Student: The target is the cytotoxic translational repressor of a bacterial toxin-antitoxin system: MADNTLRLDLNSPVFQRDLFVLEKAEQTALLSTLKRLSTMSWPQVYADRGLKWEAIHSRQGPNGQRLYSFRASKVFRVLGYRDGPWLRILSLHADHDSAYH

The starting design is an 84-residue minibinder: SRRKREQIRRIKKRLREILSYLAKTSKHKRVYRELKEMVDKSPPDDVPGVRQAIIIVMIELEDEDEFEIEEIEELREEAIEIEE

Predicted starting complex, target first:
Amino acid sequence: MADNTLRLDLNSPVFQRDLFVLEKAEQTALLSTLKRLSTMSWPQVYADRGLKWEAIHSRQGPNGQRLYSFRASKVFRVLGYRDGPWLRILSLHADHDSAYH
Amino acid sequence: SRRKREQIRRIKKRLREILSYLAKTSKHKRVYRELKEMVDKSPPDDVPGVRQAIIIVMIELEDEDEFEIEEIEELREEAIEIEE
């Protein structure tokens, strides 16, 4: 069960607006990263050197969950959290520092 | 709002048509069939659900023929403009 492919939750209105207004090249990079994630298990996500999966200690999720970021492209990181098998995506950030503030 | 529900209804109709075609022709048939079921069952005012369905098609089409991209891009533009 722990090795099942993670499930993506893309329902956040903030994330949806962020994605829809991206310049085409960055949108393509983000979609490619999301496609790759949809084929991974959670252990694979944690171990993937390209994703740079990283805990964010300065902020908390909707119910106090630990937030994480991962690399979507050379420019953008994605902010989200784990909820069982779900990776619930919240927003995009143009640089590492904006994800922590 | 009646206008918001009409916008969503039109987008869902076109999205179901695209998904029916892709479920028949794509090597990712299961994904498109499941997504069509989700769209068919979604509430008439479910803006986030419709937008997520469009995003999932966009994710899958990066591995597909480009001729469907224009249709999904039009839906993306319409979905941005749904009245809140």
């Amino acid at each position: 069960m722990a090795d099942n492919t993670l499930r993506l939750d893309l329902n956040s209105p903030v994330f949806q607006r962020d994605l829809f207004v991206l310049e085409k090249a960055e949108q393509t990079a983000l979609l490619s990263t999301l496609k790759r994630l949809s084929t991974m298990s959670w252990p694979q996500v944690y171990a993937d050197r390209g994703l740079k999966w990283e805990a964010i200690h300065s902020r908390q999720g909707p119910n106090g969950q630990r937030l994480y970021s991962f690399r979507a492209s050379k420019v953008f990181r994605v902010l989200g959290y784990r909820d069982g098998p779900w990776l619930r995506i919240l927003s995009l950030h143009a640089d590492h520092d904006s994800a922590y503030h | 709002s009646r206008r918001k529900r009409e916008q969503i209804r039109r987008i869902k109709k076109r999205l179901r048509e695209i998904l029916s075609y892709l479920a028949k022709t794509s090597k990712h048939k299961r994904v498109y069939r499941e997504l069509k079921e989700m769209v068919d069952k979604s509430p008439p005012d479910d803006v986030p659900g419709v937008r997520q369905a469009i995003i999932i098609v966009m994710i899958e089409l990066e591995d597909e023929d480009e001729f469907e991209i224009e249709e999904i891009e039009e839906l993306r533009e319409e979905a941005i403009e749904i009245e809140e």

How does it sit?

Tutor: All structures and binding changes here are computed predictions, not measurements. On binder helix 3, P48 and Q52 hydrogen-bond to target Q16 and L10, while R51, I55, M58 and I59 cover a largely hydrophobic patch including target L19, F20, L31 and L34. Helix 4 flanks target F20, and acidic binder residues pair with target K24 and K35.

Student: What about I59T and D63N? I59 touches target L34 and K35; D63 forms a salt bridge with that lysine.

Tutor: The pair is predicted to be deleterious. T59 keeps both neighbors, but N63 merely rests against target K35, so the lost charge pairing may matter. The start remains the working design.

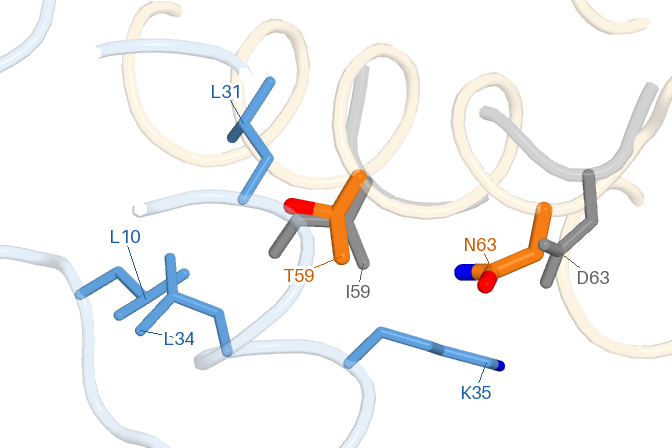
I59T and D63N near target L34 and K35, with old side chains gray, new ones orange and target residues blue. Dashes in these pictures mark polar contacts in a single prediction; the text goes by what most predictions agree on, which may be fewer bonds.

Student: And I55V with I59S? I55 nestles among target L10, Q16, L19 and F20.

Tutor: This is predicted to be strongly deleterious, with no reliable placement of the binder. Shrinking both side chains may leave the hydrophobic patch poorly covered.

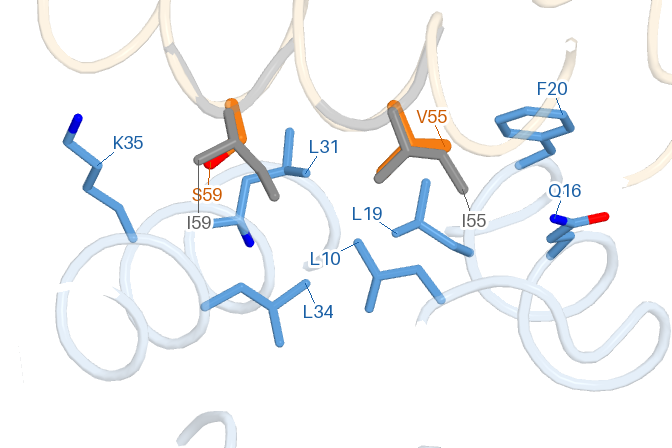
I55V and I59S on the earlier pose, near target L19 and L34.

Student: Q52L with I80L? Q52 bonds to the backbone of target L10; I80 touches target F20.

Tutor: The prediction is strongly deleterious, and the binding mode uncertain. Leucine's side chain cannot make that hydrogen bond, a plausible cause.

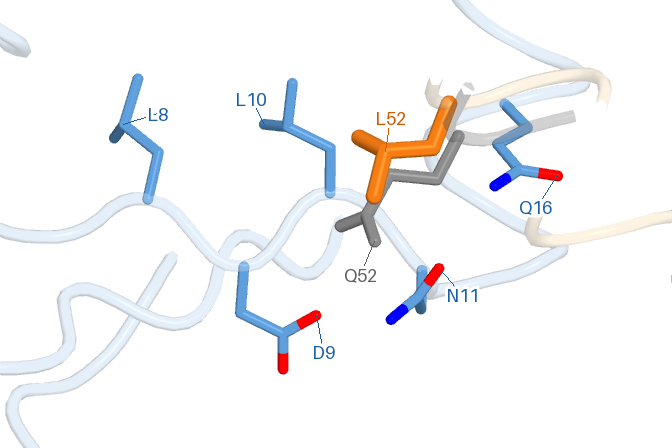
Q52L near target L10 and N11.

Student: What of Q52N with A79Y, where A79 grazes target F20?

Tutor: They are predicted to be strongly deleterious, leaving no trustworthy arrangement. Asparagine may fall short of the target backbone, or tyrosine may crowd the interface.

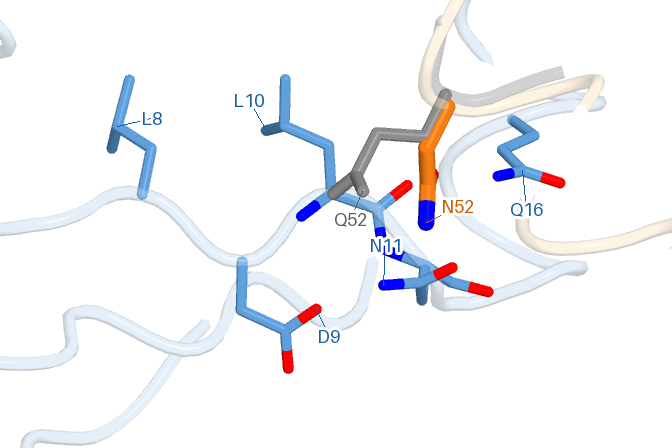
Q52N on the earlier pose, near target L10 and N11.

Student: R51I with Q52H? R51 lies against target Q16 and F20.

Tutor: This round is predicted to be strongly deleterious. The binder sits differently, with H52 bonding to the backbone of target W53 and I51 lacking a stable partner. The original pair may help set the orientation.

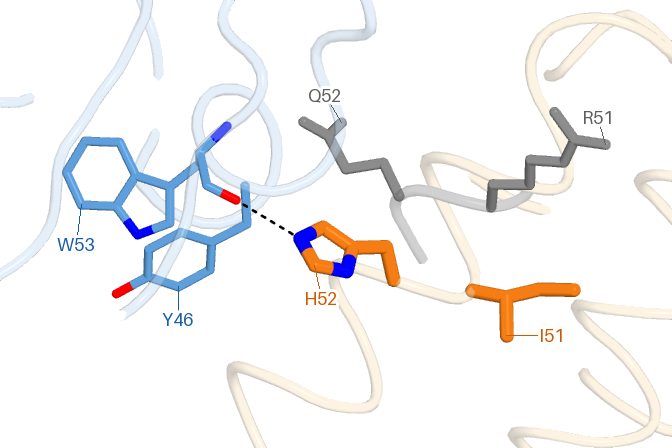
R51I and Q52H near target Y46 and W53, with the old binder laid onto the new pose.

Student: I56L with I59H? I56 only brushes target L10.

Tutor: Together they are predicted to be strongly deleterious. No dependable structure emerges, so contacts cannot explain why.

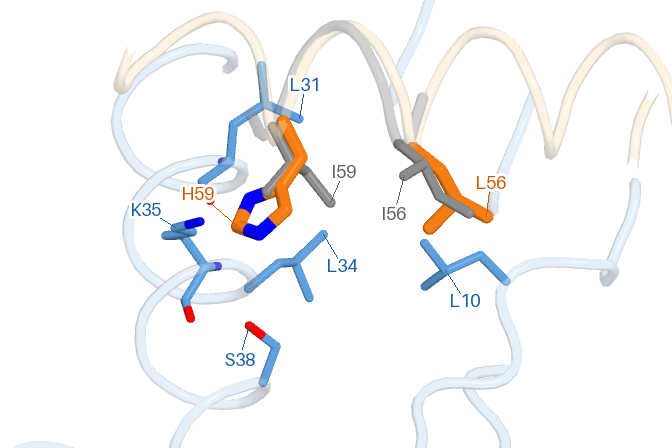
I56L and I59H on the earlier pose, near target L10 and L34.

Student: I59E with E62Y? E62, in a loop, touches target T28 and L31.

Tutor: Strongly deleterious, in the prediction, with the placement unresolved. A charge beside target leucines could be costly, as could tyrosine's bulk.

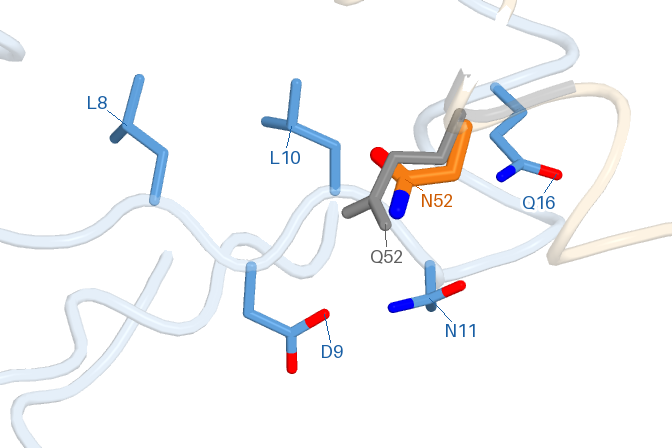
Q52N near target L10 and N11.

Student: P48N with R51L?

Tutor: Before that, the order needs untangling: the round preceding I59E and E62Y pairs Q52N with E73Q, where E73 forms a salt bridge with target K24. It too is predicted to be strongly deleterious. N52 touches target L10 and N11 without the backbone bond, and Q73 trades the bridge for a hydrogen bond to target Q27. Either loss could contribute.

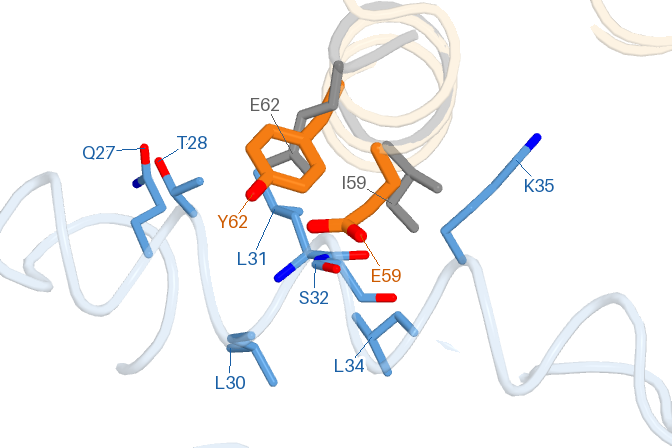
I59E and E62Y on the earlier pose, near target L31 and L34.

Student: Then P48N with R51L. P48 touches target N11, and its backbone bonds to target Q16.

Tutor: These are predicted to be strongly deleterious, without a credible docking. Losing arginine's long reach over target Q16 and F20 is one possible reason.

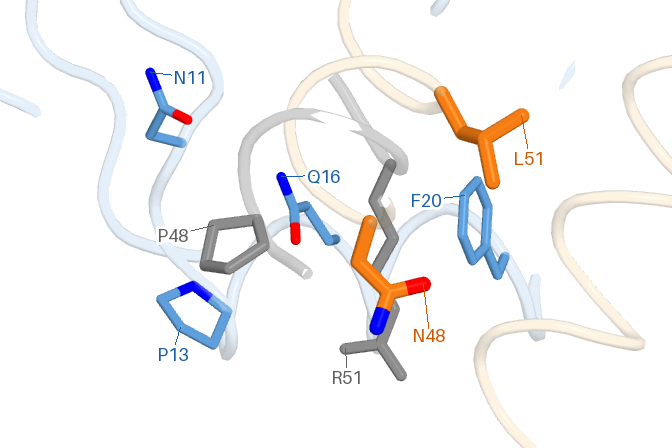
P48N and R51L on the earlier pose, near target N11, Q16 and F20.

Student: What about R51E with I59V, beside target F20 and L34 respectively?

Tutor: The combination is predicted to be strongly deleterious, and no pose is convincing. The charge reversal is the larger chemical change, but its effect is not isolated.

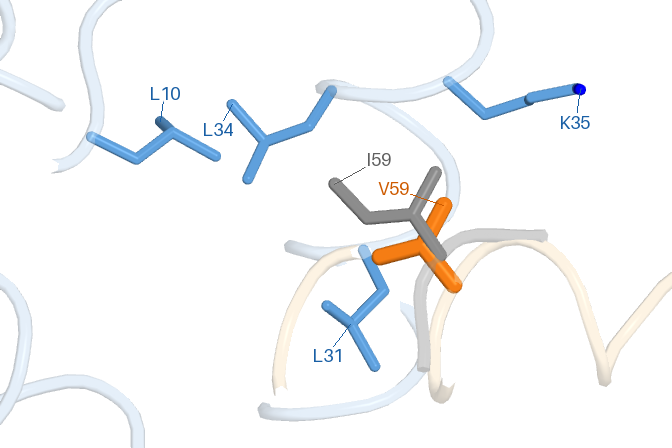
I59V on the earlier pose, near target L34 and K35.

Student: G49A with R51D? G49 just reaches target N11.

Tutor: Again the predicted effect is strongly deleterious, with no settled fit. Aspartate may be too short to replace arginine's packing. The working design is unchanged.

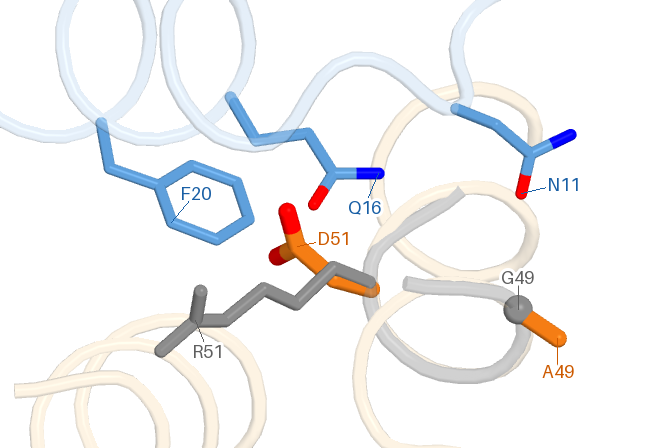
G49A and R51D on the earlier pose, near target N11, Q16 and F20.

Student: P48S with E62A, replacing neighbors of target N11 and L31?

Tutor: This is predicted to be beneficial, and both edits enter the working design. S48 adds a hydrogen bond to the backbone of target N11. The backbones of A62 and E60 bond to target K35, and D63 to target S32. Serine's hydroxyl and a closer-fitting loop may both help.

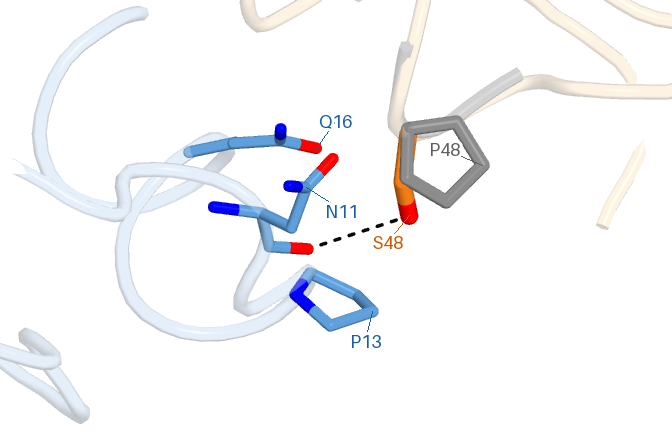
P48S near target N11, P13 and Q16.

Student: R51A with I54F? Both old residues touch target F20, and R51 also lies near the like-charged target R17.

Tutor: They are predicted to be strongly deleterious. Both replacements still touch F20, while the salt bridge to target K35 passes from E64 to D63. Alanine probably buries less surface, though the contacts hardly explain so large a drop.

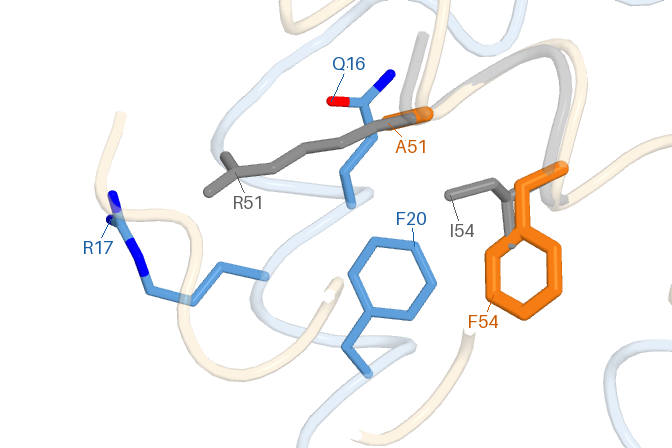
R51A and I54F near target Q16, R17 and F20.

Student: R30K with R76F? R30 has no lasting target contact; R76 touches target F20 and bonds to its backbone.

Tutor: The pair is predicted to be beneficial and is carried forward. F76 lies against target L19 and F20, and E77 joins it at F20 as R51 loses that contact. K30 stays uninvolved, so aromatic packing is the likelier cause, although it is not tested alone.

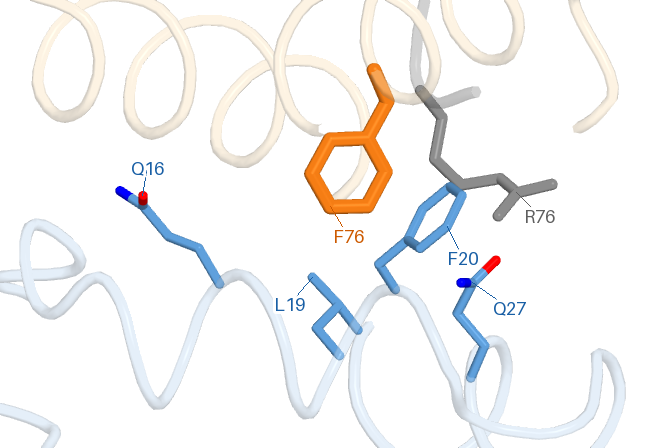
R76F near target L19 and F20.

Student: Q52Y with E68R? Q52 now bonds to the backbone of target L10 and N11; E68 has no regular target partner.

Tutor: That is predicted to be deleterious and is dropped. Y52 touches L10 without either bond, S48 loses its bond to target Q16, and R68 stays unengaged. The missing hydrogen bonds probably matter.

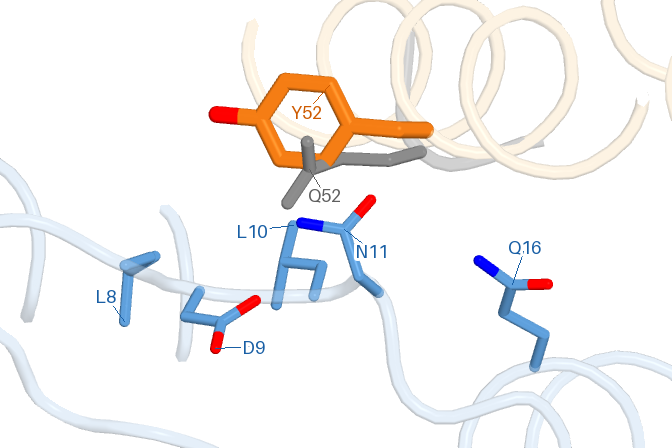
Q52Y near target L10 and N11.

Student: Q52E with I80F? I80 now touches target Q16, R17 and F20.

Tutor: The predicted effect is neutral, so the working design stands. F80 keeps those neighbors. E52 retains the backbone bond to target L10 despite the nearby negative charge of target D9, suggesting that glutamine's length and bonding are what count.

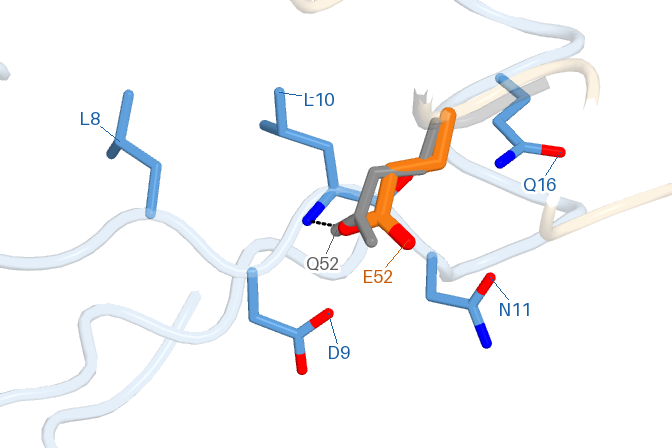
Q52E near target D9, L10 and N11.

Student: I59A with A62V? I59 still meets target L34 and K35, and A62 target L31 and K35.

Tutor: These are predicted to be neutral and are not kept. Both new residues touch target L31, and V62 reaches target T28, perhaps offsetting lost polar contacts with target N11, S32 and K35.

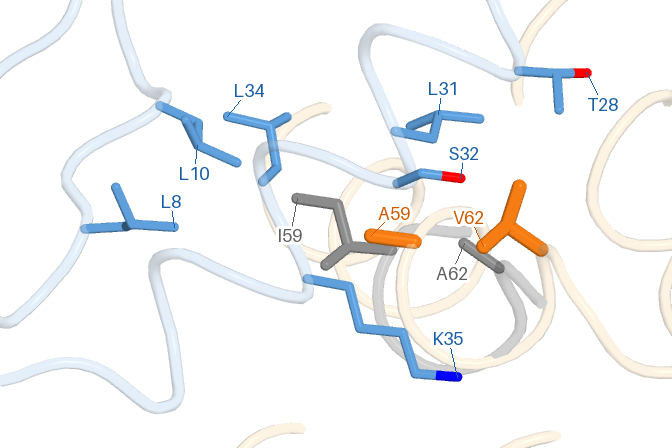
I59A and A62V near target T28, L31 and L34.

Student: G49T with I59Y, beside target N11 and L34 respectively?

Tutor: This round is also predicted to be neutral, leaving the working design as it is. T49 bonds to target N11, and Y59 spans target L31, L34, K35 and S38. Lost hydrogen bonds to target S32 and K35 may cancel those gains.

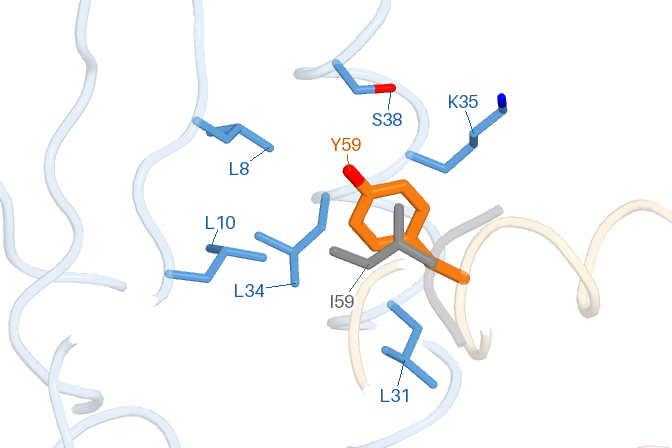
I59Y near target L31, L34, K35 and S38.

Student: Which design is best overall?

Tutor: The one carrying R30K, P48S, E62A and R76F, predicted to bind far better than the start: SRRKREQIRRIKKRLREILSYLAKTSKHKKVYRELKEMVDKSPPDDVSGVRQAIIIVMIELADEDEFEIEEIEELFEEAIEIEE

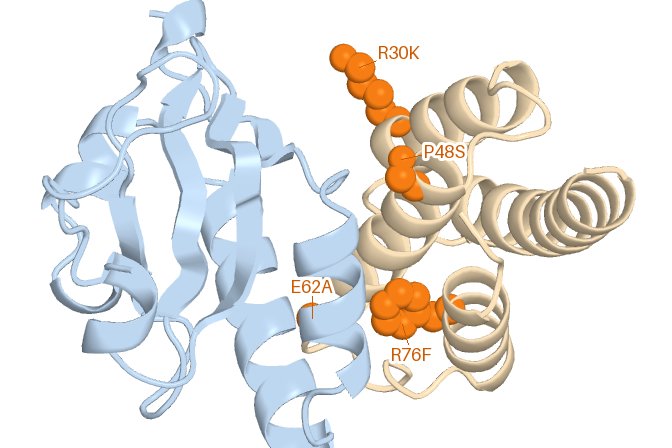
The final complex, target pale blue and binder pale orange, with changed side chains as orange spheres.

Student: What does this target want from a binder?

Tutor: The predictions favor a hydrophobic center, with binder I55, M58, F76 and I80 covering target L10, L19, F20 and L31. At one edge they favor serine at binder position 48 and glutamine, or perhaps glutamate, at 52, bonding to the target's L10 and N11 loop. Elsewhere they favor a compact residue at binder position 62 and acids facing target K24 and K35. Binder position 59 accepts alanine or tyrosine in some combinations. Since every edit comes paired, individual blame is uncertain, but the predictions argue against replacing R51, neutralizing the acids that pair with those lysines, or giving position 52 a side chain that cannot bond to the target's L10 backbone.